Nanobody variants against a DUF2141 domain-containing protein

The target is a DUF2141 domain-containing protein from Cyclobacterium.

Target sequence: MINQTILILFTLLMGLYLPDNSAQLTIQVEVPDTDSGFVQLLLFKGDKGFPEQATEALETATAKVQSGKAIFKFENLETGIYAVSAFYDADGDGVMRKNLFGIPKDRYGFSNDARAAFSAPTFDSASFSLSLGEHTISFTLK

Starting nanobody, numbered sequentially along the chain: DVQLQESGGGLVQAGGSLRLSCAASGSFKKFVYFGWWRQAPGKEREFVARITKTGSISLADSVKGRFTISIDSAENTLALQMNRLKPEDTAVYYCFAGLFLEYWGQGTQVTVSS

Computed backbone of the complex, before any changes:
């Protein structure tokens, strides 16, 4: 009788503290031949604002480049469809450098190594699914 | 389009001080850089100061030693402390912030009388 009461109380307490529908995401951004500077990353849930509108991103993050990589970790994510954009930022100022024609001069990339000839890739081409649990993706800035 | 809102402008005598604030609480944590531009009547906009999440600070030569830029992460605000104000500091001051795309506030008037 006491053991059943303790078990019920423990189950209720565990229910109050357990998170619902959680995914964890590790992103490895490859920046070949680079050991300094930063990567600026935008994480999108759904296509709104992809790939460049930080205000519509679910999360943004900055990481140092070390040994040709920048590592990002996000916890407590909902399940769903996501995409990532990122660019190399040598001085960490958050500004994408462009030429006179508005074309990016800094290296950039997207999840799935998505590419398009004369535009940003579509959300669908860069998208990936998060289920409950841990996920790791990687892509390269070019 | 973005909700950057300046405050703290006003009229002050030369030699005085003002503290400007800029709020962007909905998007503040998503930005990497924050700063201030100013525009005096009949002049082009002039860079004043910028700060980044990584701690880098840049100031225009005309305000070095007089102005201080800071981020208050707890309040999600950007501040510009302006000391030893001069009549030539009279302008509309615009807050800006961004990551990739840049967003601007509506501006706040600062008037420095002699």
């Amino acid at each position: 009788m006491i053991n059943q009461t303790i078990l019920i109380l423990f189950t209720l307490l565990m229910g109050l503290y357990l998170p619902d529908n959680s995914a964890q995401l590790t992103i490895q951004v490859e920046v070949p031949d680079t050991d300094s500077g930063f990567v600026q990353l935008l994480l999108f849930k759904g296509d709104k604002g992809f790939p460049e509108q930080a205000t519509e991103a679910l999360e943004t993050a900055t990481a140092k480049v070390q040994s040709g990589k920048a590592i990002f970790k996000f916890e407590n994510l909902e399940t769903g469809i996501y995409a990532v954009s990122a660019f190399y930022d040598a001085d960490g100022d958050g500004v994408m450098r462009k030429n006179l024609f508005g074309i990016p001069k800094d290296r950039y990339g997207f999840s799935n190594d998505a590419r398009a000839a004369f535009s940003a890739p579509t959300f669908d081409s860069a998208s990936f699914s998060l289920s409950l649990g841990e996920h790791t993706i990687s892509f390269t800035l070019k | 389009d973005v909700q950057l809102q300046e405050s703290g402008g006003g009229l002050v005598q030369a030699g005085g001080s003002l503290r400007l604030s800029c709020a962007a609480s909905g998007s503040f944590k998503k930005f990497v850089y924050f700063g201030w531009w100013r525009q005096a009547p009949g002049k082009e906009r002039e860079f004043v100061a910028r700060i980044t999440k990584t701690g880098s600070i840049s100031l225009a030569d005309s305000v070095k030693g007089r102005f201080t830029i800071s981020i208050d992460s707890a309040e999600n605000t950007l501040a510009l402390q302006m000391n030893r104000l001069k009549p030539e500091d009279t302008a509309v001051y615009y807050c800006f912030a961004g990551l990739f795309l840049e967003y601007w506030g509506q501006g706040t008037q600062v008037t420095v009388s002699s």

All structures and changes in binding described here are computed predictions rather than measurements.

The first variant changes tyrosine 103 to leucine in the binder's CDR3, and predicted binding is much weaker. Tyr103 rests against Thr55 in a target helix. Leucine may be a poor substitute for the broad ring, but the variant cannot be placed reliably on the target, so the cause is uncertain.

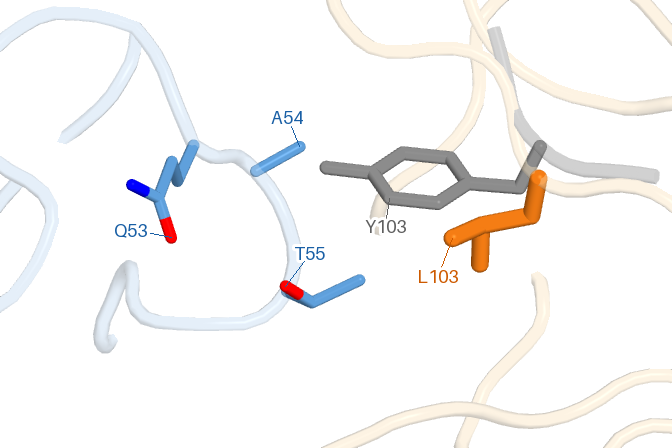
Tyrosine 103 to leucine is overlaid on the earlier pose, with the old side chain gray, the new one orange, and target Gln53, Ala54 and Thr55 blue. Each close-up shows one of several predicted models, with close polar atoms joined by dashes; the discussion ignores those that don't recur across predictions.

Changing phenylalanine 31, leucine 99 and tyrosine 103 to asparagine, along with phenylalanine 100 to tyrosine, gives a variant far inferior to the start by the score. Originally, binder Leu99 and Phe100 cover a hydrophobic patch formed by target Leu42, Phe87 and Met96. More polar groups would plausibly be costly to bury there, although no dependable pose emerges and the four effects cannot be separated.

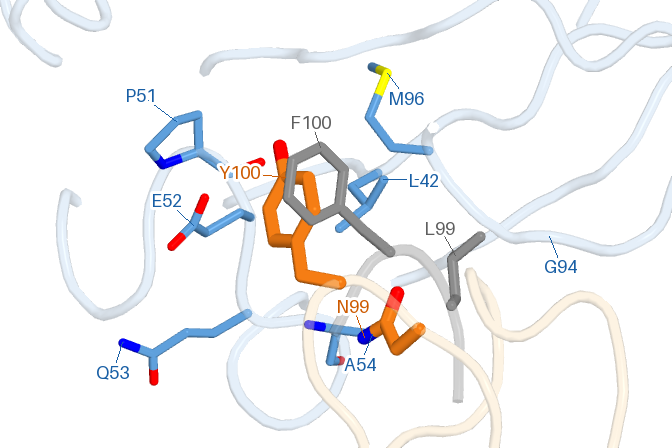
Phenylalanine 100 to tyrosine and leucine 99 to asparagine are overlaid on the earlier pose near target Leu42, Glu52 and Met96.

Another variant combines threonine 52 to leucine, leucine 99 to phenylalanine, phenylalanine 100 to tryptophan and leucine 101 to isoleucine. The modelled interface deteriorates sharply, and its geometry becomes uncertain. In the start, binder Thr52 meets target Asp93, and binder Leu101 meets target Glu52 and Gln53. Disturbing these contacts could contribute, as could crowding the hydrophobic patch with two enlarged side chains.

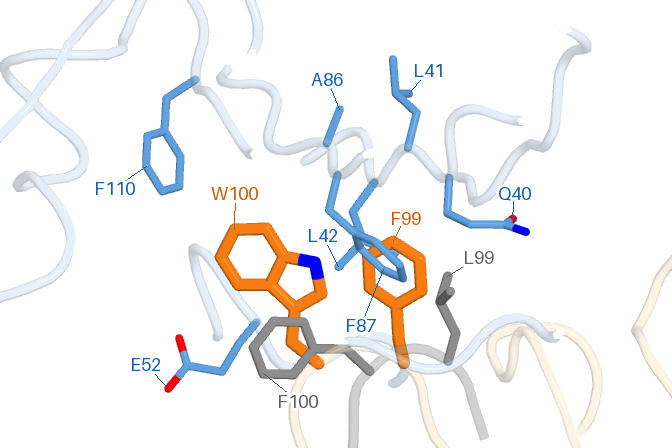
Leucine 99 to phenylalanine and phenylalanine 100 to tryptophan appear with target Gln40, Leu42 and Phe87.

With valine 32 to tyrosine alone, in CDR1, predicted binding is much weaker. The valine lies against target Gln40 and Gly94. A long ring tipped with a hydroxyl may be hard to accommodate there, but there is no trustworthy pose to confirm this.

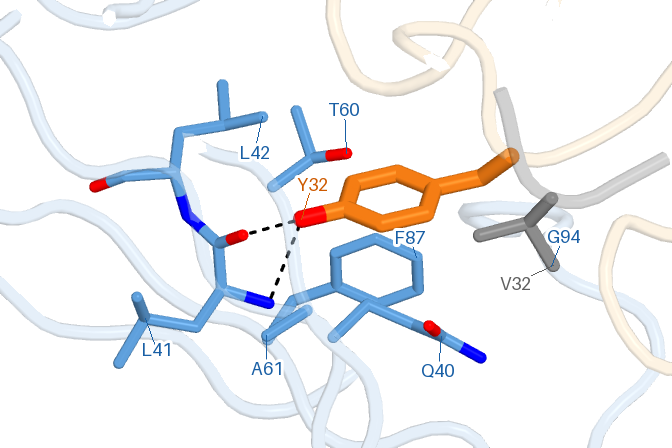
Valine 32 to tyrosine is shown near target Gln40, Thr60 and Gly94.

Serine 27 to tyrosine, leucine 99 to proline, leucine 101 to phenylalanine and tyrosine 103 to leucine are made together. The result is far inferior by the score, and the start remains the best design so far. Binder Ser27 and Tyr103 originally touch target Thr55; the new contacts are unresolved. Proline could distort CDR3, but the variant also carries Leu103, already unfavorable alone.

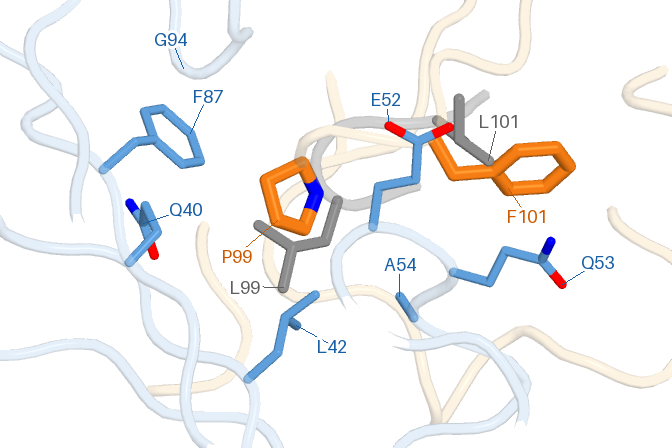
Leucine 99 to proline and leucine 101 to phenylalanine appear with target Leu42, Glu52 and Gln53.

The next variant has valine 32 to phenylalanine, tyrosine 33 to serine, threonine 54 to leucine and leucine 101 to glutamine. The modelled interface improves greatly. Phe32 keeps the valine's contacts with target Gln40 and Gly94 and also reaches Thr62 and Asp93. Where Tyr33 lay across the target loop from Asp93 to Val95, the small Ser33 hydrogen-bonds to the Asp93 backbone. In CDR2, Leu54 offers target Phe38 a more hydrophobic partner than threonine, while in CDR3, Gln101 stays against target Glu52 but leaves Gln53.

Elsewhere, binder Phe100 gains contact with target Gln40 and Leu42, while binder Thr52, Leu99 and Tyr103 lose their respective contacts with Asp93, Phe87 and Thr55. No single replacement can take the credit. The contrast with Tyr32 may reflect the absent hydroxyl or the changed neighbors. All four replacements are carried forward in the best design so far.

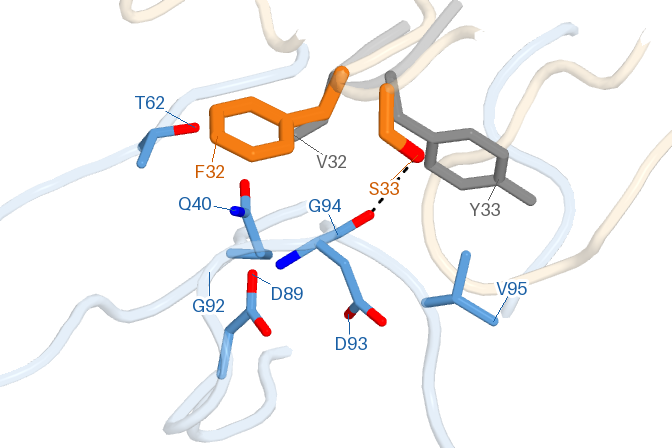
Valine 32 to phenylalanine and tyrosine 33 to serine are shown with target Gln40, Thr62, Asp93 and Gly94.

On this background, lysine 53 to glutamine in CDR2 makes predicted binding much weaker. The lysine only grazes target Thr60, and the glutamine finds no lasting partner. A positive charge is removed, but the contacts do not explain so large an effect.

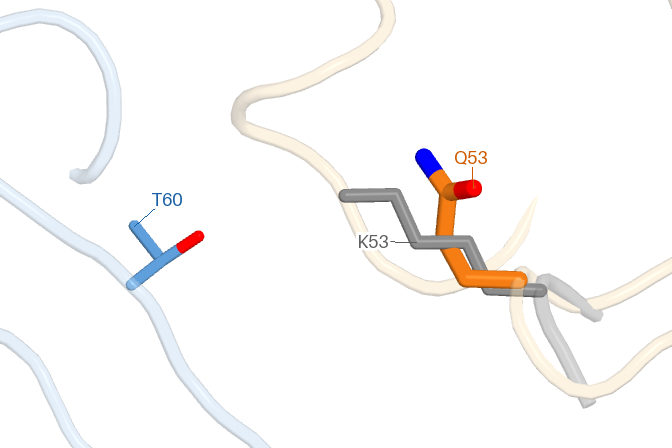
Lysine 53 to glutamine is shown with target Thr60.

When phenylalanine 31 to tyrosine, serine 33 to leucine, threonine 52 to leucine and glutamine 101 to aspartate are combined, the modelled interface deteriorates greatly. The binder shifts. Leu33 touches target Asp93 without the serine's hydrogen bond, Tyr31 leaves target Thr55, and Leu52 merely brushes target Phe38 and Gly92. Asp101 leaves target Glu52, possibly through charge repulsion. Binder Val2 and Lys30 also lose Thr55, and new contacts, including a hydrogen bond from binder Lys53 to target Thr60, apparently do not compensate.

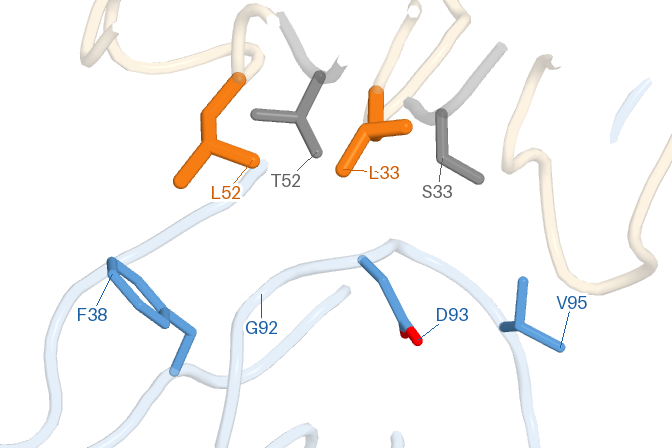
Serine 33 to leucine and threonine 52 to leucine appear with target Phe38, Gly92 and Asp93.

A variant with leucine 54 to asparagine is inferior by the score. Leucine lies against the ring of target Phe38, whereas the polar amide makes no persistent contact, and binder Phe100 also loses target Gln40 and Ala86. Although some contacts form elsewhere, the result suggests that Phe38 is best met by a nonpolar side chain.

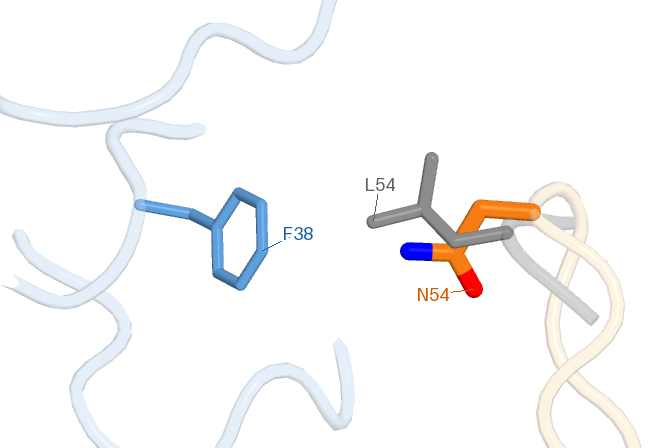
Leucine 54 to asparagine is shown with target Phe38.

Changing leucine 99 to arginine in CDR3 makes predicted binding stronger. The leucine touches target Gln40, Leu42, Ala54 and Thr60. Arginine gives up Leu42, keeps Ala54 and Thr60, and forms hydrogen bonds to Gln40, Thr62 and the backbone of Ala61. Its aliphatic stem seems to preserve much of the packing while its guanidinium reaches polar groups on the target's strands. The asparagine tried earlier lacks that reach, though it was never tested alone. Arg99 joins the best design so far.

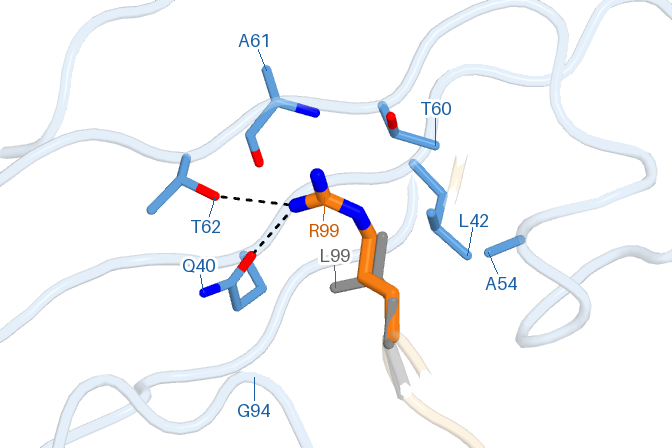
Leucine 99 to arginine appears among target Gln40, Ala54, Thr60, Ala61 and Thr62.

Lysine 53 to glutamine, now made in the presence of Arg99, leaves predicted binding about the same. Neither side chain engages the target steadily, and the lysine is retained. The earlier penalty for this replacement therefore appears to depend on the surrounding design.

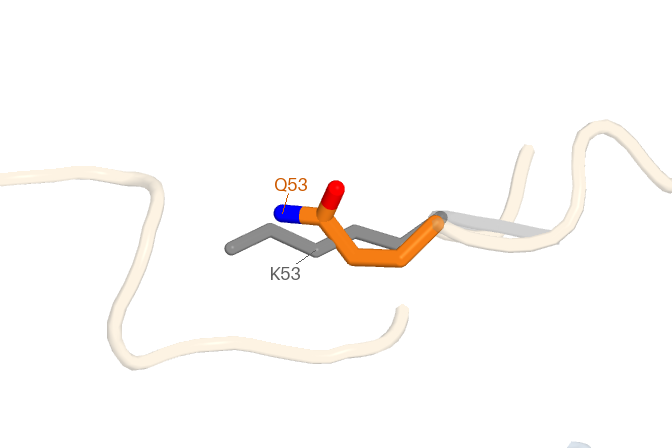
Lysine 53 to glutamine is shown with no target residue close enough to draw.

Serine 56 to isoleucine, also in CDR2, is roughly equivalent by the score and is not adopted. Neither residue holds a contact with the target, so the added hydrophobic surface presumably has nothing to cover.

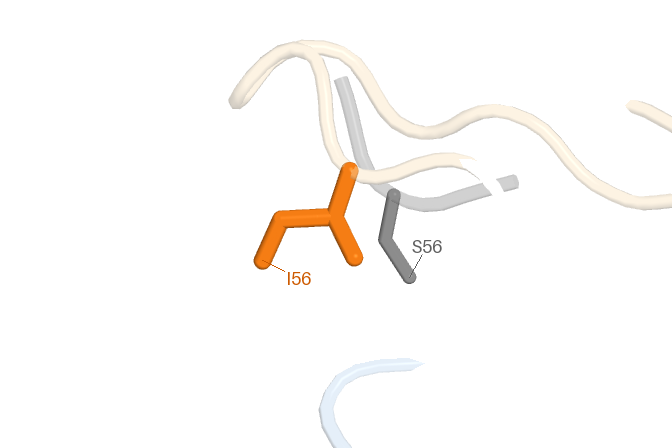
Serine 56 to isoleucine is shown with no target residue in drawing range.

Lysine 30 to glycine, serine 33 to glutamine, arginine 50 to lysine and phenylalanine 100 to leucine together make predicted binding much weaker. No reliable pose results. In the best design so far, Lys30 sits against the target helix, and Ser33 and Arg50 meet target Asp93. Phe100 nestles among target residues including Leu41, Leu42, Ala86, Phe87 and Met96, its backbone hydrogen-bonded to those of Gly94 and Met96. Leucine would probably fill this pocket less completely, but its share of the loss is unknown.

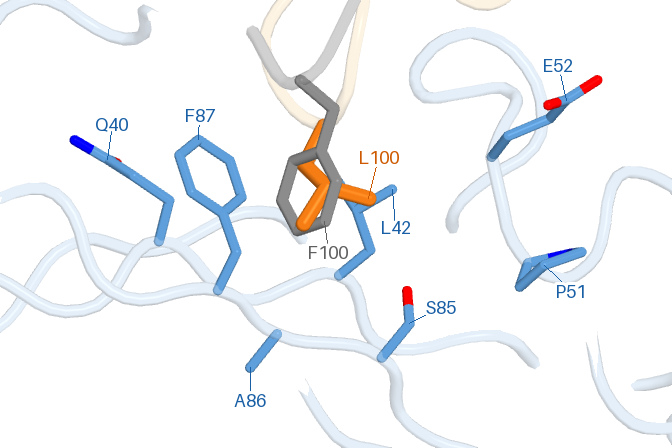
Phenylalanine 100 to leucine appears with target Gln40, Leu42, Ala86 and Phe87.

A variant bearing phenylalanine 32 to isoleucine, serine 33 to glycine, leucine 54 to phenylalanine and glutamate 102 to isoleucine is far inferior by the score. It removes the ring that spans target Gln40, Thr62, Asp93 and Gly94, along with the hydroxyl beside the Asp93 backbone. It also alters the partners of target Phe38 and Val95. With its placement uncertain, any of these changes could be responsible.

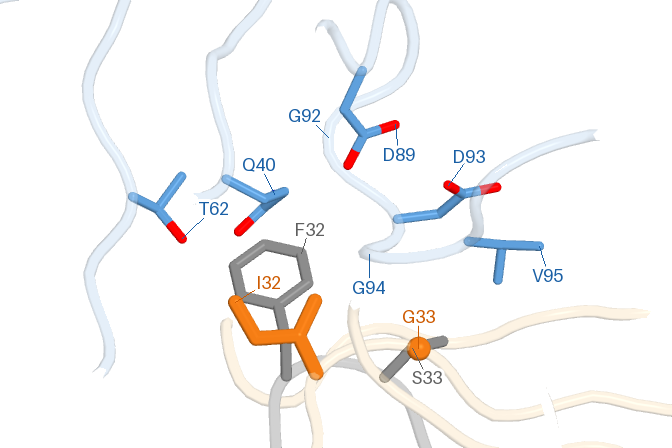
Phenylalanine 32 to isoleucine and serine 33 to glycine appear with target Gln40, Thr62 and Asp93.

With glycine 98 to alanine in CDR3, the modelled interface deteriorates. Glycine has no stable target contact, while the new methyl group touches target Gly94. An added contact is thus no guarantee of gain: glycine's small size or backbone freedom may help seat the adjacent Arg99 and Phe100.

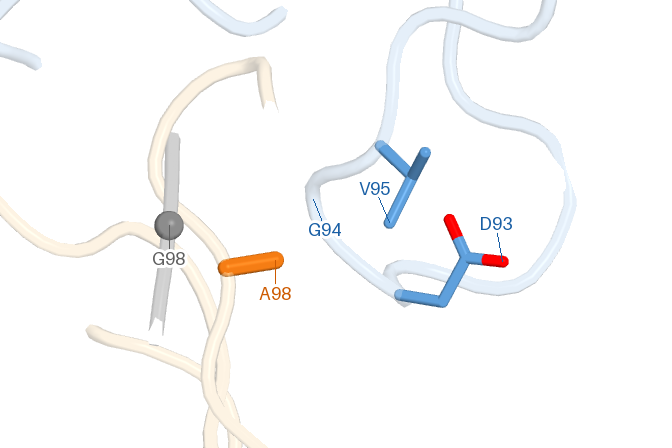
Glycine 98 to alanine is shown beside target Asp93, Gly94 and Val95.

Changing lysine 30 to valine in CDR1 leaves the design about level by the score. The lysine lies along target Ala54, Thr55 and Thr60 and hydrogen-bonds to the Ala57 backbone, whereas valine only skims that surface. These interactions seem to contribute little on balance, although Lys30 is kept.

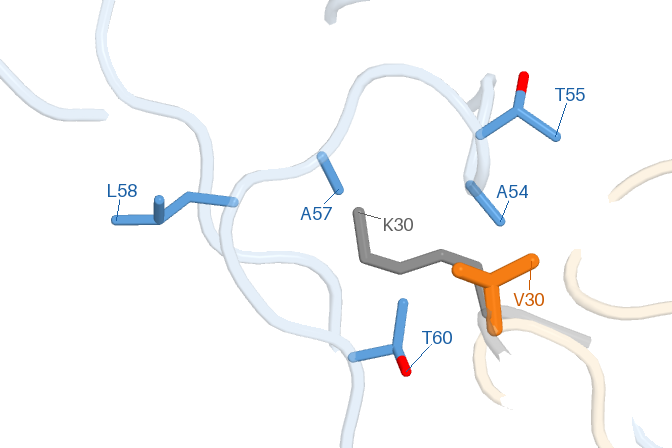
Lysine 30 to valine appears with target Ala54, Thr55, Ala57 and Thr60.

After glutamate 102 to methionine in CDR3, predicted binding is essentially unchanged. Both side chains lean on target Val95, suggesting that this contact needs no charge. Binder Arg99 loses its hydrogen bond to the target's Ala61 backbone without evident net cost. The replacement is not carried forward.

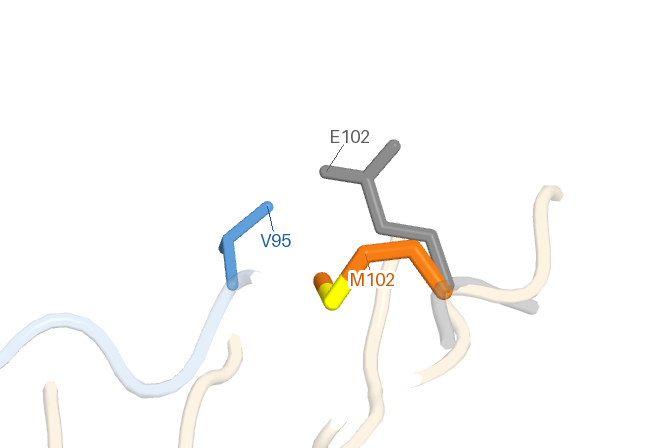
Glutamate 102 to methionine is shown with target Val95.

The best design overall carries Phe32, Ser33, Leu54, Arg99 and Gln101. Its interface is modelled with confidence, and its predicted binding is much stronger than that of the start.

Final sequence: DVQLQESGGGLVQAGGSLRLSCAASGSFKKFFSFGWWRQAPGKEREFVARITKLGSISLADSVKGRFTISIDSAENTLALQMNRLKPEDTAVYYCFAGRFQEYWGQGTQVTVSS

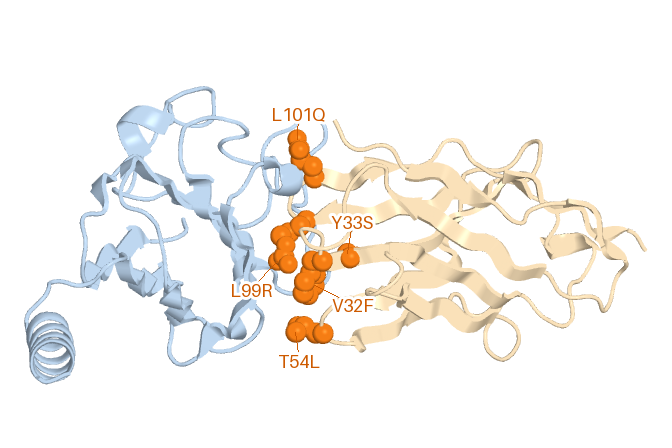
The whole final complex has the target in pale blue and the binder in pale orange, with side chains that differ from the start as orange spheres.

Against this target, the predictions favor a CDR3 that sets Phe100 into the pocket around target Leu42, Phe87 and Met96, although this preference rests on contacts and on variants with several replacements. Single replacements support glycine at binder position 98, the long hydrogen-bonding arginine at 99 facing target Gln40 and Thr62, and nonpolar leucine at 54 over target Phe38. A plain aromatic ring at 32, a small hydroxyl at 33 for the target's Asp93 backbone and a neutral amide at 101 beside target Glu52 are favored as a group with Leu54.

Binder positions 30, 56 and 102 tolerate the single replacements tried, while glutamine at 53 is tolerated only once Arg99 is present. The predictions argue against alanine at 98, asparagine at 54 and, in the starting design, tyrosine at 32 or leucine at 103. They also disfavor every tested combination that removes Phe100 or Ser33.